User: The target is the Lsr2 protein from Actinomycetes: MIVQLSADSAHVAEPDDCARLHVTTSLPADAVDGALRGAGIGRLDAEDALLDLEVLRTRARAGAREPDWDEKWTKMIDYARSKGWVTPDDGAVRAHVEYGADR

The starting design is a 78-residue minibinder: SIRRERREFEARVDSLLDYIYELRRELARRGDTSFDDELFMIEIALEMSKREGPADDQLDELMAELRRIEATIRARAQ

The predicted pose of the binder on its target:
């Protein structure tokens, strides 16, 4: 799934794709933290997004169509946890931020 | 250069993802779902490896696993 971040919103595209998770944006890097917080989906930590797991899950689930989505979501988050990408309180998941093509 | 190495690594990852796609197509033609979970876990590992940067030994291990799955599929077709 892809979190499409704009100045005032965060849309979860491809919510059925539970094999990948990242943020895409045309915003400059210095605007990303404010946009994540303003959209209520997370914050920036160094160069990565920390995405609120309950918010992300809720928004992704709303667009999901596949009957096994909940199982695939759990497998994706379990993998991320095994890599240390989930915060110790299980509140957020770390995701890469992609800034347009070939920057 | 670091940029060239990263692009080459990502191209290898994409090649392995294409290989998974072809294996899934063959399995779908046969109605065989027995590798769905294993292929999904390999797909997660490949996609997530892009954020960690070049890790050729990890890709070699994942490629070997895909080749094992393909060999099993082919054995079942005979």
């Amino acid at each position: 799934m892809i979190v499409q971040l704009s100045a005032d919103s965060a849309h979860v595209a491809e919510p059925d794709d539970c094999a990948r998770l990242h943020v895409t944006t045309s915003l400059p890097a210095d605007a990303v933290d404010g946009a994540l917080r303003g959209a209520g989906i997370g914050r920036l930590d160094a160069e990565d997004a920390l995405l609120d797991l309950e918010v992300l899950r809720t928004r992704a689930r709303a667009g999901a169509r596949e009957p096994d989505w909940d199982e695939k979501w759990t497998k994706m988050i379990d993998y991320a946890r095994s890599k240390g990408w989930v915060t110790p309180d299980d509140g957020a998941v770390r995701a890469h931020v992609e800034y347009g093509a070939d920057r | 250069s670091i940029r060239r190495e990263r692009r080459e690594f990502e191209a290898r990852v994409d090649s392995l993802l294409d290989y998974i796609y072809e294996l899934r197509r063959e399995l779908a033609r046969r109605g065989d779902t027995s590798f769905d979970d294993e292929l999904f876990m390999i797909e997660i590992a490949l996609e997530m490896s892009k954020r960690e940067g070049p890790a050729d030994d990890q890709l070699d291990e994942l490629m070997a696993e895909l080749r094992r799955i393909e060999a099993t599929i082919r054995a079942r077709a005979q």

What is the site like?

Reply: On the target, loop residues D17, C18, A19 and R20 lead into strand residues L21 and H22. The helical part of the site presents E71, K72, K75, M76, Y79, A80 and K83, while W85 and H96 lie in loops and E98 on a strand. The starting binder has no reliably predicted placement. All structures and outcomes here reflect a model's view of the interface, not laboratory measurements.

User: How does M48Q, in the binder's second helix, stack up against the starting design?

Reply: It is predicted to fall behind, so the start remains the baseline. Glutamine trades a hydrophobic side chain for a polar one, but neither design is placed reliably enough for contacts to explain the result.

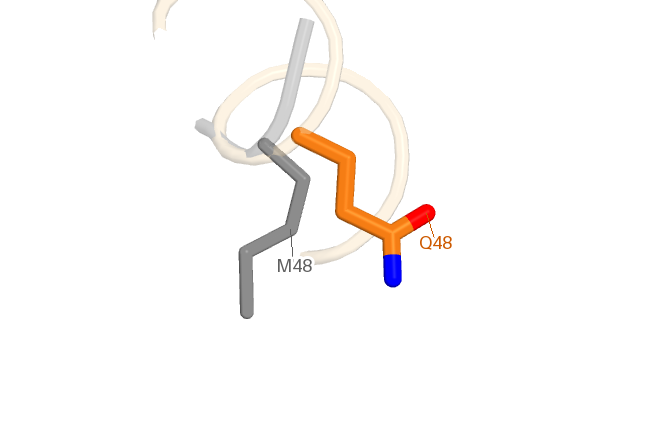
M48Q, with the old binder laid onto the new pose, the old side chain gray and the new orange; target residues, otherwise blue, are too distant to draw. These views use one predicted model apiece and draw its polar contacts as dashes; the description keeps to bonds found in a majority of the models.

User: How does F40Y, on the same helix, alter recognition of the target?

Reply: Predicted recognition worsens, and F40 stays. Tyrosine adds a hydroxyl to the ring, but with both poses uncertain, its partners are unknown.

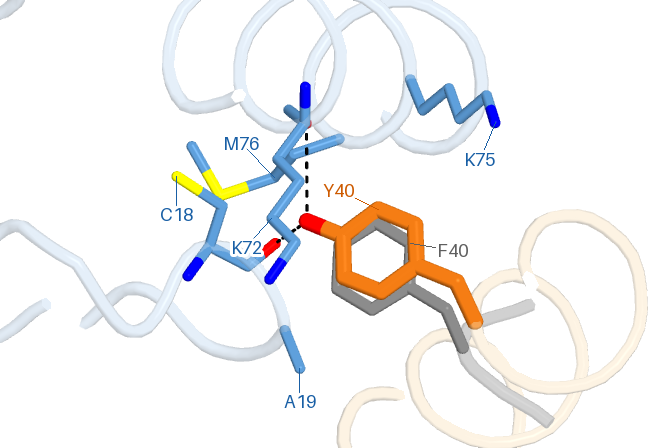
F40Y with target C18, A19, K72, K75 and M76.

User: Does F40E disrupt association with the target?

Reply: Yes, modelled association suffers, so the baseline stands. A negative charge replaces an aromatic ring, though again there is no dependable pose to interpret.

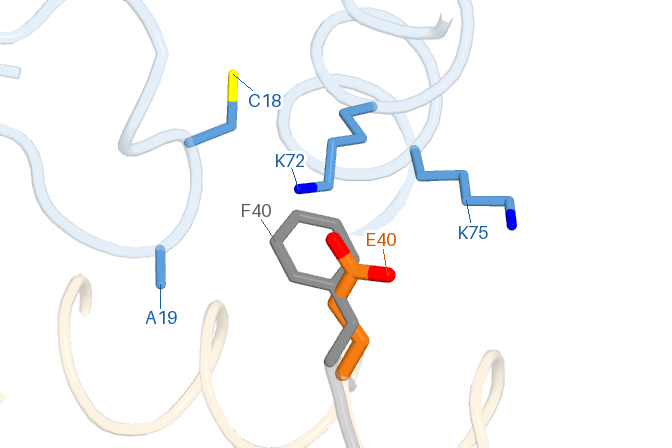
F40E with target C18, A19, K72 and K75.

User: Is it fair to say that R51Y outperforms the baseline?

Reply: It is, according to the prediction, and R51Y is carried forward. The previously unplaced binder now adopts a credible pose, with Y51, near the end of the second helix, resting against target H96. An aromatic ring may suit that histidine better than a flexible, charged arginine does.

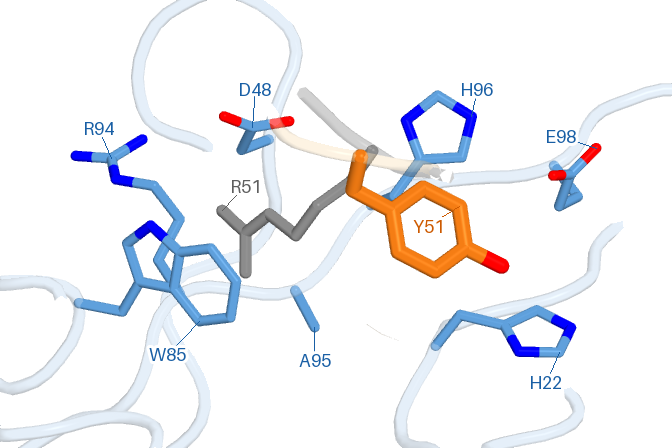
R51Y with target residues including H22, W85, H96 and E98.

User: Does adding M48F make a stronger binder than this baseline?

Reply: Yes, it is predicted to be stronger, making R51Y/M48F the baseline. Binder M48 lies against target R20, Y79 and W85; phenylalanine keeps those partners and also reaches A19 and M76. Its broad ring probably fills this largely hydrophobic patch more completely.

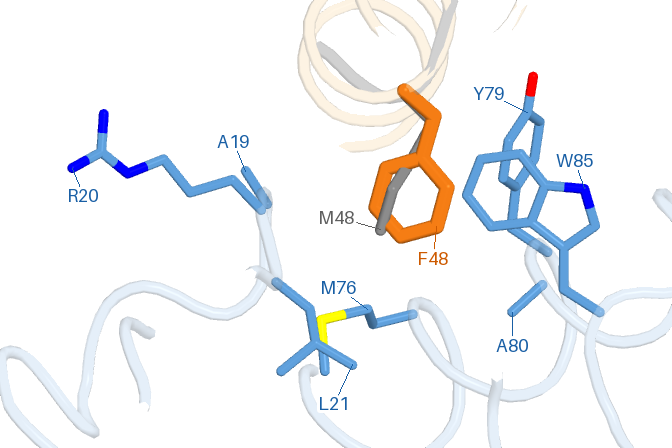
M48F with target residues including A19, R20, M76, Y79 and W85.

User: Does F40I render the binder less effective?

Reply: Yes, far less effective in the model, so F40 is retained. Its ring contacts target C18, A19, K72 and K75, whereas with isoleucine the binder's placement becomes uncertain. Hydrophobicity alone seems insufficient: spanning the target's loop and helix may take a flat ring.

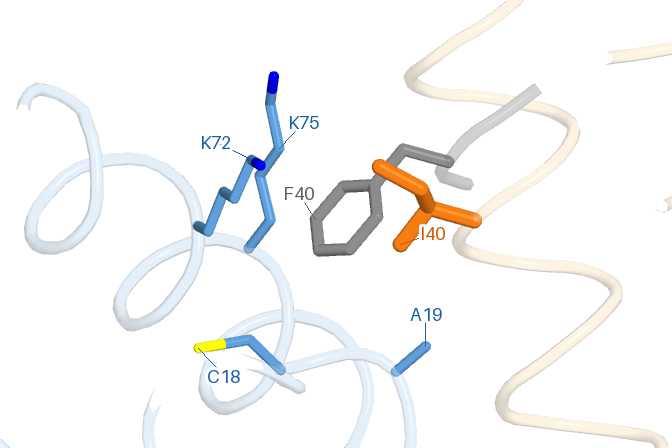
F40I with target C18, A19, K72 and K75.

User: How does E47Y compare with the baseline on binding?

Reply: It is predicted to trail far behind and is dropped. Binder E47 sits against target A19 and R20. Tyrosine contacts R20 and L21, and hydrogen-bonds to the backbone of L21 and H22 and to the H22 side chain. However, binder F48 loses target R20, and binder Y51 gains W85 but gives up its packing and hydrogen bond with H22. The new ring may win its contacts at its neighbours' expense.

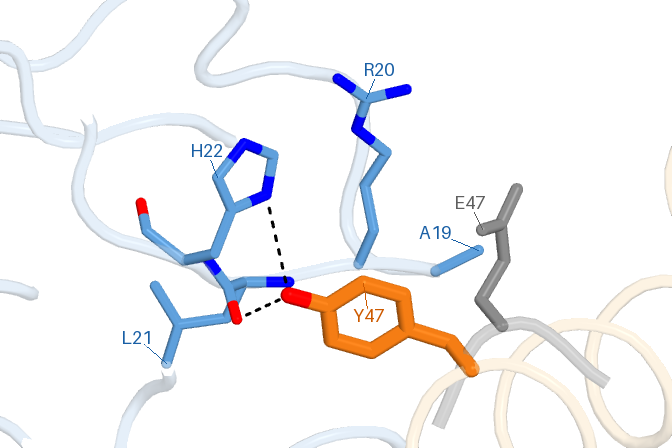
E47Y with target A19, R20, L21 and H22.

User: What does E52N do to recognition?

Reply: Computed recognition worsens, so E52 stays. This glutamate forms a salt bridge with target K83 and leans on W85, while asparagine keeps only W85. The lost charge pair could contribute, but this variant cannot separate that from a drawback of asparagine itself.

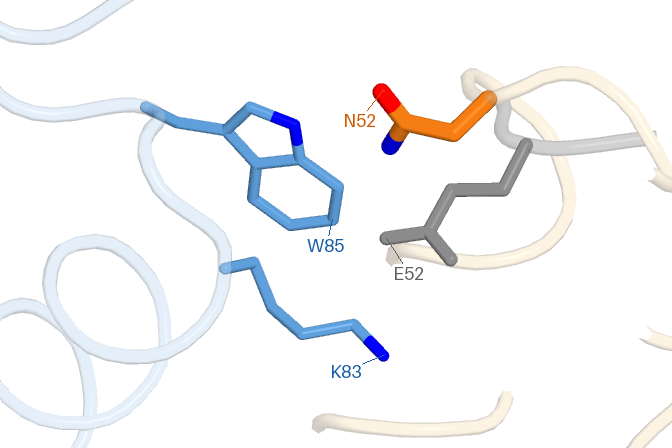
E52N with target K83 and W85.

User: Does E43K disrupt association?

Reply: Yes, association is predicted to weaken, and the baseline holds. Both side chains touch target A19, so the contacts do not explain it. A positive charge may be unwelcome near a loop carrying target R20.

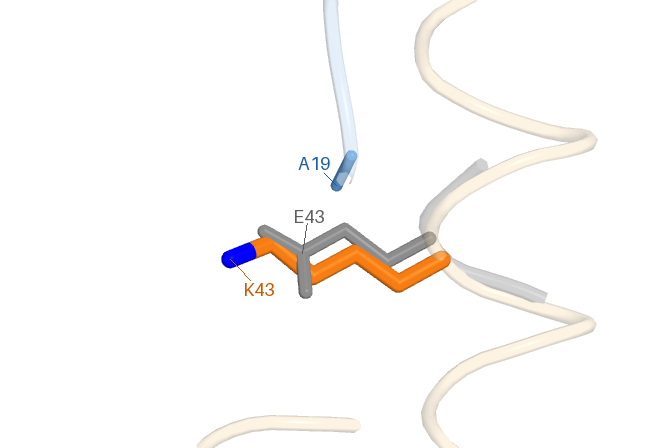
E43K with target A19.

User: Would it be accurate to say that D37G outperforms the baseline?

Reply: No, it underperforms in the prediction and is set aside. Binder D37 forms a salt bridge with target K75, despite lying near the similarly charged E71. Glycine only grazes K75. Losing the bridge, and perhaps loosening the helix, seems to outweigh any relief from repulsion.

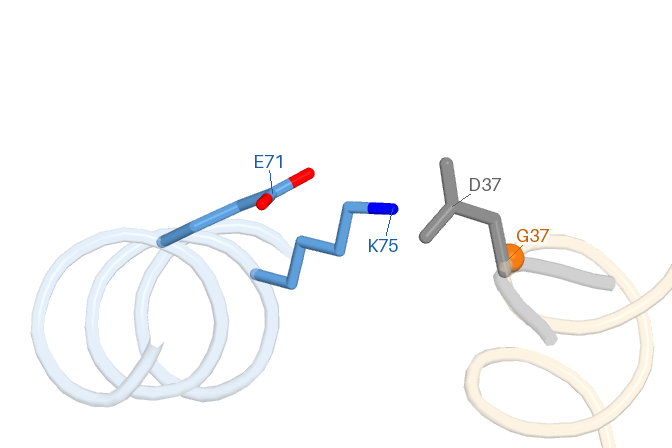
D37G with target E71 and K75.

User: Is the E47N variant a stronger binder than the baseline?

Reply: Yes, it is expected to be stronger, and the baseline becomes R51Y/M48F/E47N. Where glutamate simply rests against target A19 and R20, asparagine hydrogen-bonds to the A19 backbone while keeping R20. A short amide appears to fit this loop without the rearrangement seen with tyrosine.

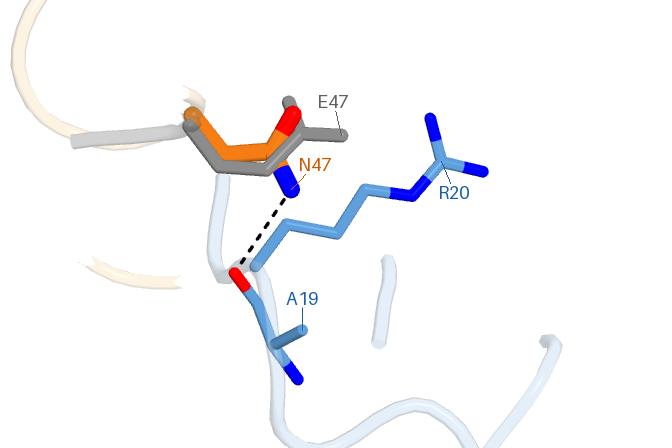
E47N with target A19 and R20.

User: How does E43V affect recognition?

Reply: Modelled recognition declines, so E43 is kept. In this baseline it contacts target A19 and lies near the negatively charged D17. Valine removes that repulsion but scarcely reaches A19, and binder Y51 loses its hydrogen bond to target E98. Reduced packing or valine's poorer fit in helices could be responsible.

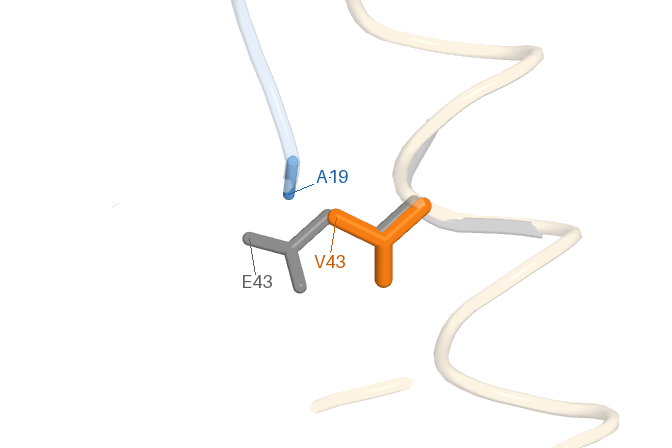
E43V with target A19.

User: Does I44W make the binder less effective?

Reply: Yes, predicted binding is far poorer, and I44 stays. It nestles among target A19, M76 and Y79 at the centre of the interface; with tryptophan, no reliable pose remains. The space is probably too tight for so large a ring system.

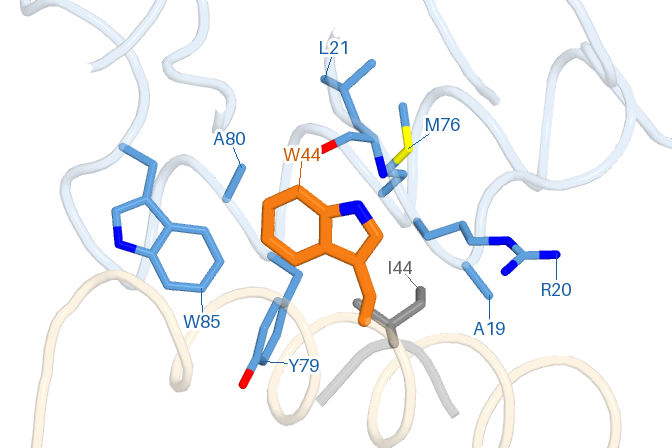
I44W with target residues including A19, M76, Y79 and W85.

User: How does F40Y stack up against the present baseline?

Reply: It comes out behind in this prediction too, so F40 remains. Tyrosine keeps target A19, K72 and K75 and swaps packing against C18 for a hydrogen bond to its backbone. Binder I44 gains target K75, while binder Y51 loses its bond to E98. The new bond may not repay the cost of taking a hydroxyl out of water.

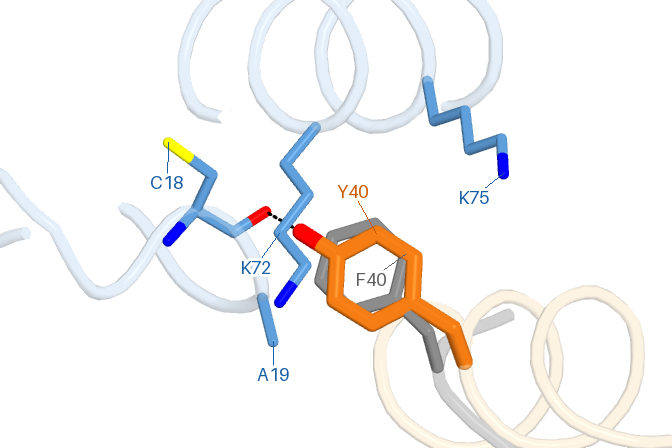
F40Y with target C18, A19, K72 and K75.

User: How does E52A change recognition?

Reply: Predicted recognition is about the same, and the baseline is unchanged. Alanine keeps target W85 but loses the packing and salt bridge with K83. Binder Q58 gains a hydrogen bond to target Y79, while binder Y51 loses its bond to E98. The salt bridge thus looks dispensable. Alanine may fare better than asparagine because it favors helices, or because the Q58 bond compensates.

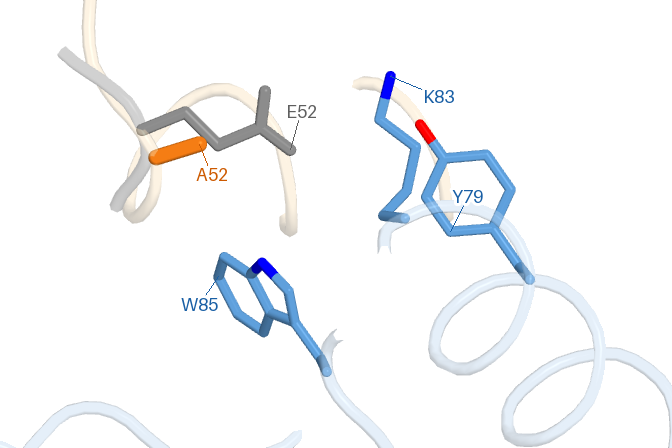
E52A with target Y79, K83 and W85.

User: Does E43Y disrupt association?

Reply: Yes, severely in the model, so it is not adopted. Tyrosine still contacts target A19 and removes the like charge near D17, while binder I44 gains target K75 and binder Q58 bonds to Y79. These contacts do not account for so large a drop.

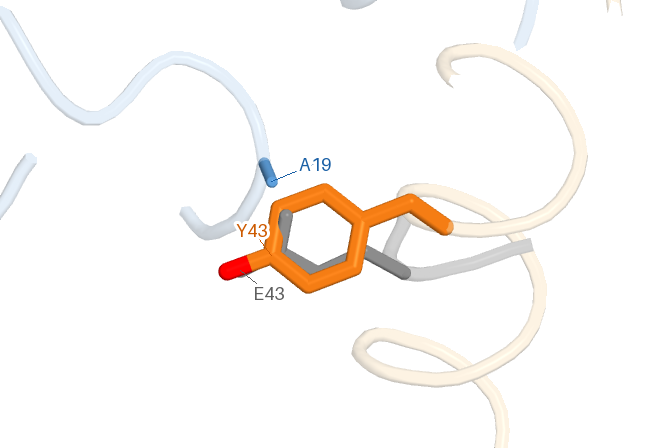
E43Y with target A19.

User: Which design is best overall?

Reply: E47N/M48F/R51Y is predicted to bind far better than the start, with a confidently modelled interface. Its sequence is: SIRRERREFEARVDSLLDYIYELRRELARRGDTSFDDELFMIEIALNFSKYEGPADDQLDELMAELRRIEATIRARAQ

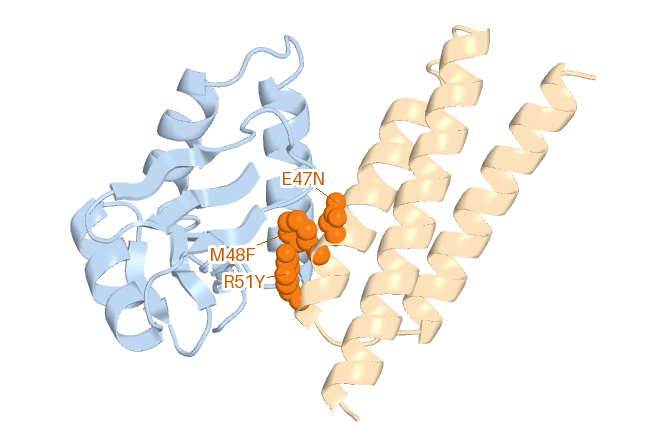
The whole final complex, with the target pale blue, the binder pale orange and the side chains of E47N/M48F/R51Y as orange spheres.

User: What does this target want from a binder?

Reply: The predictions favor a single helix presenting a hydrophobic core with polar edges. In the core, binder F40 spans target C18, A19, K72 and K75, a medium-sized I44 fits among A19, M76 and Y79, and an aromatic F48 covers R20, M76, Y79 and W85. Binder M41 and A45 touch target K75 and Y79 respectively, though no variant tests them.

At the edges, they favor a short amide at binder position 47 for the target's A19 backbone, tyrosine at 51 to meet target H22 and H96 and bond to E98, and aspartate at 37 to pair with target K75. Glutamate at 43 beats lysine, valine and tyrosine for unclear reasons, while 52 accepts glutamate or alanine better than asparagine.

They disfavor tryptophan at 44, tyrosine at 47, glycine at 37, and isoleucine, tyrosine or glutamate at 40. Extra bulk or hydrogen bonds are best avoided where they cost neighbouring residues their hold on the target.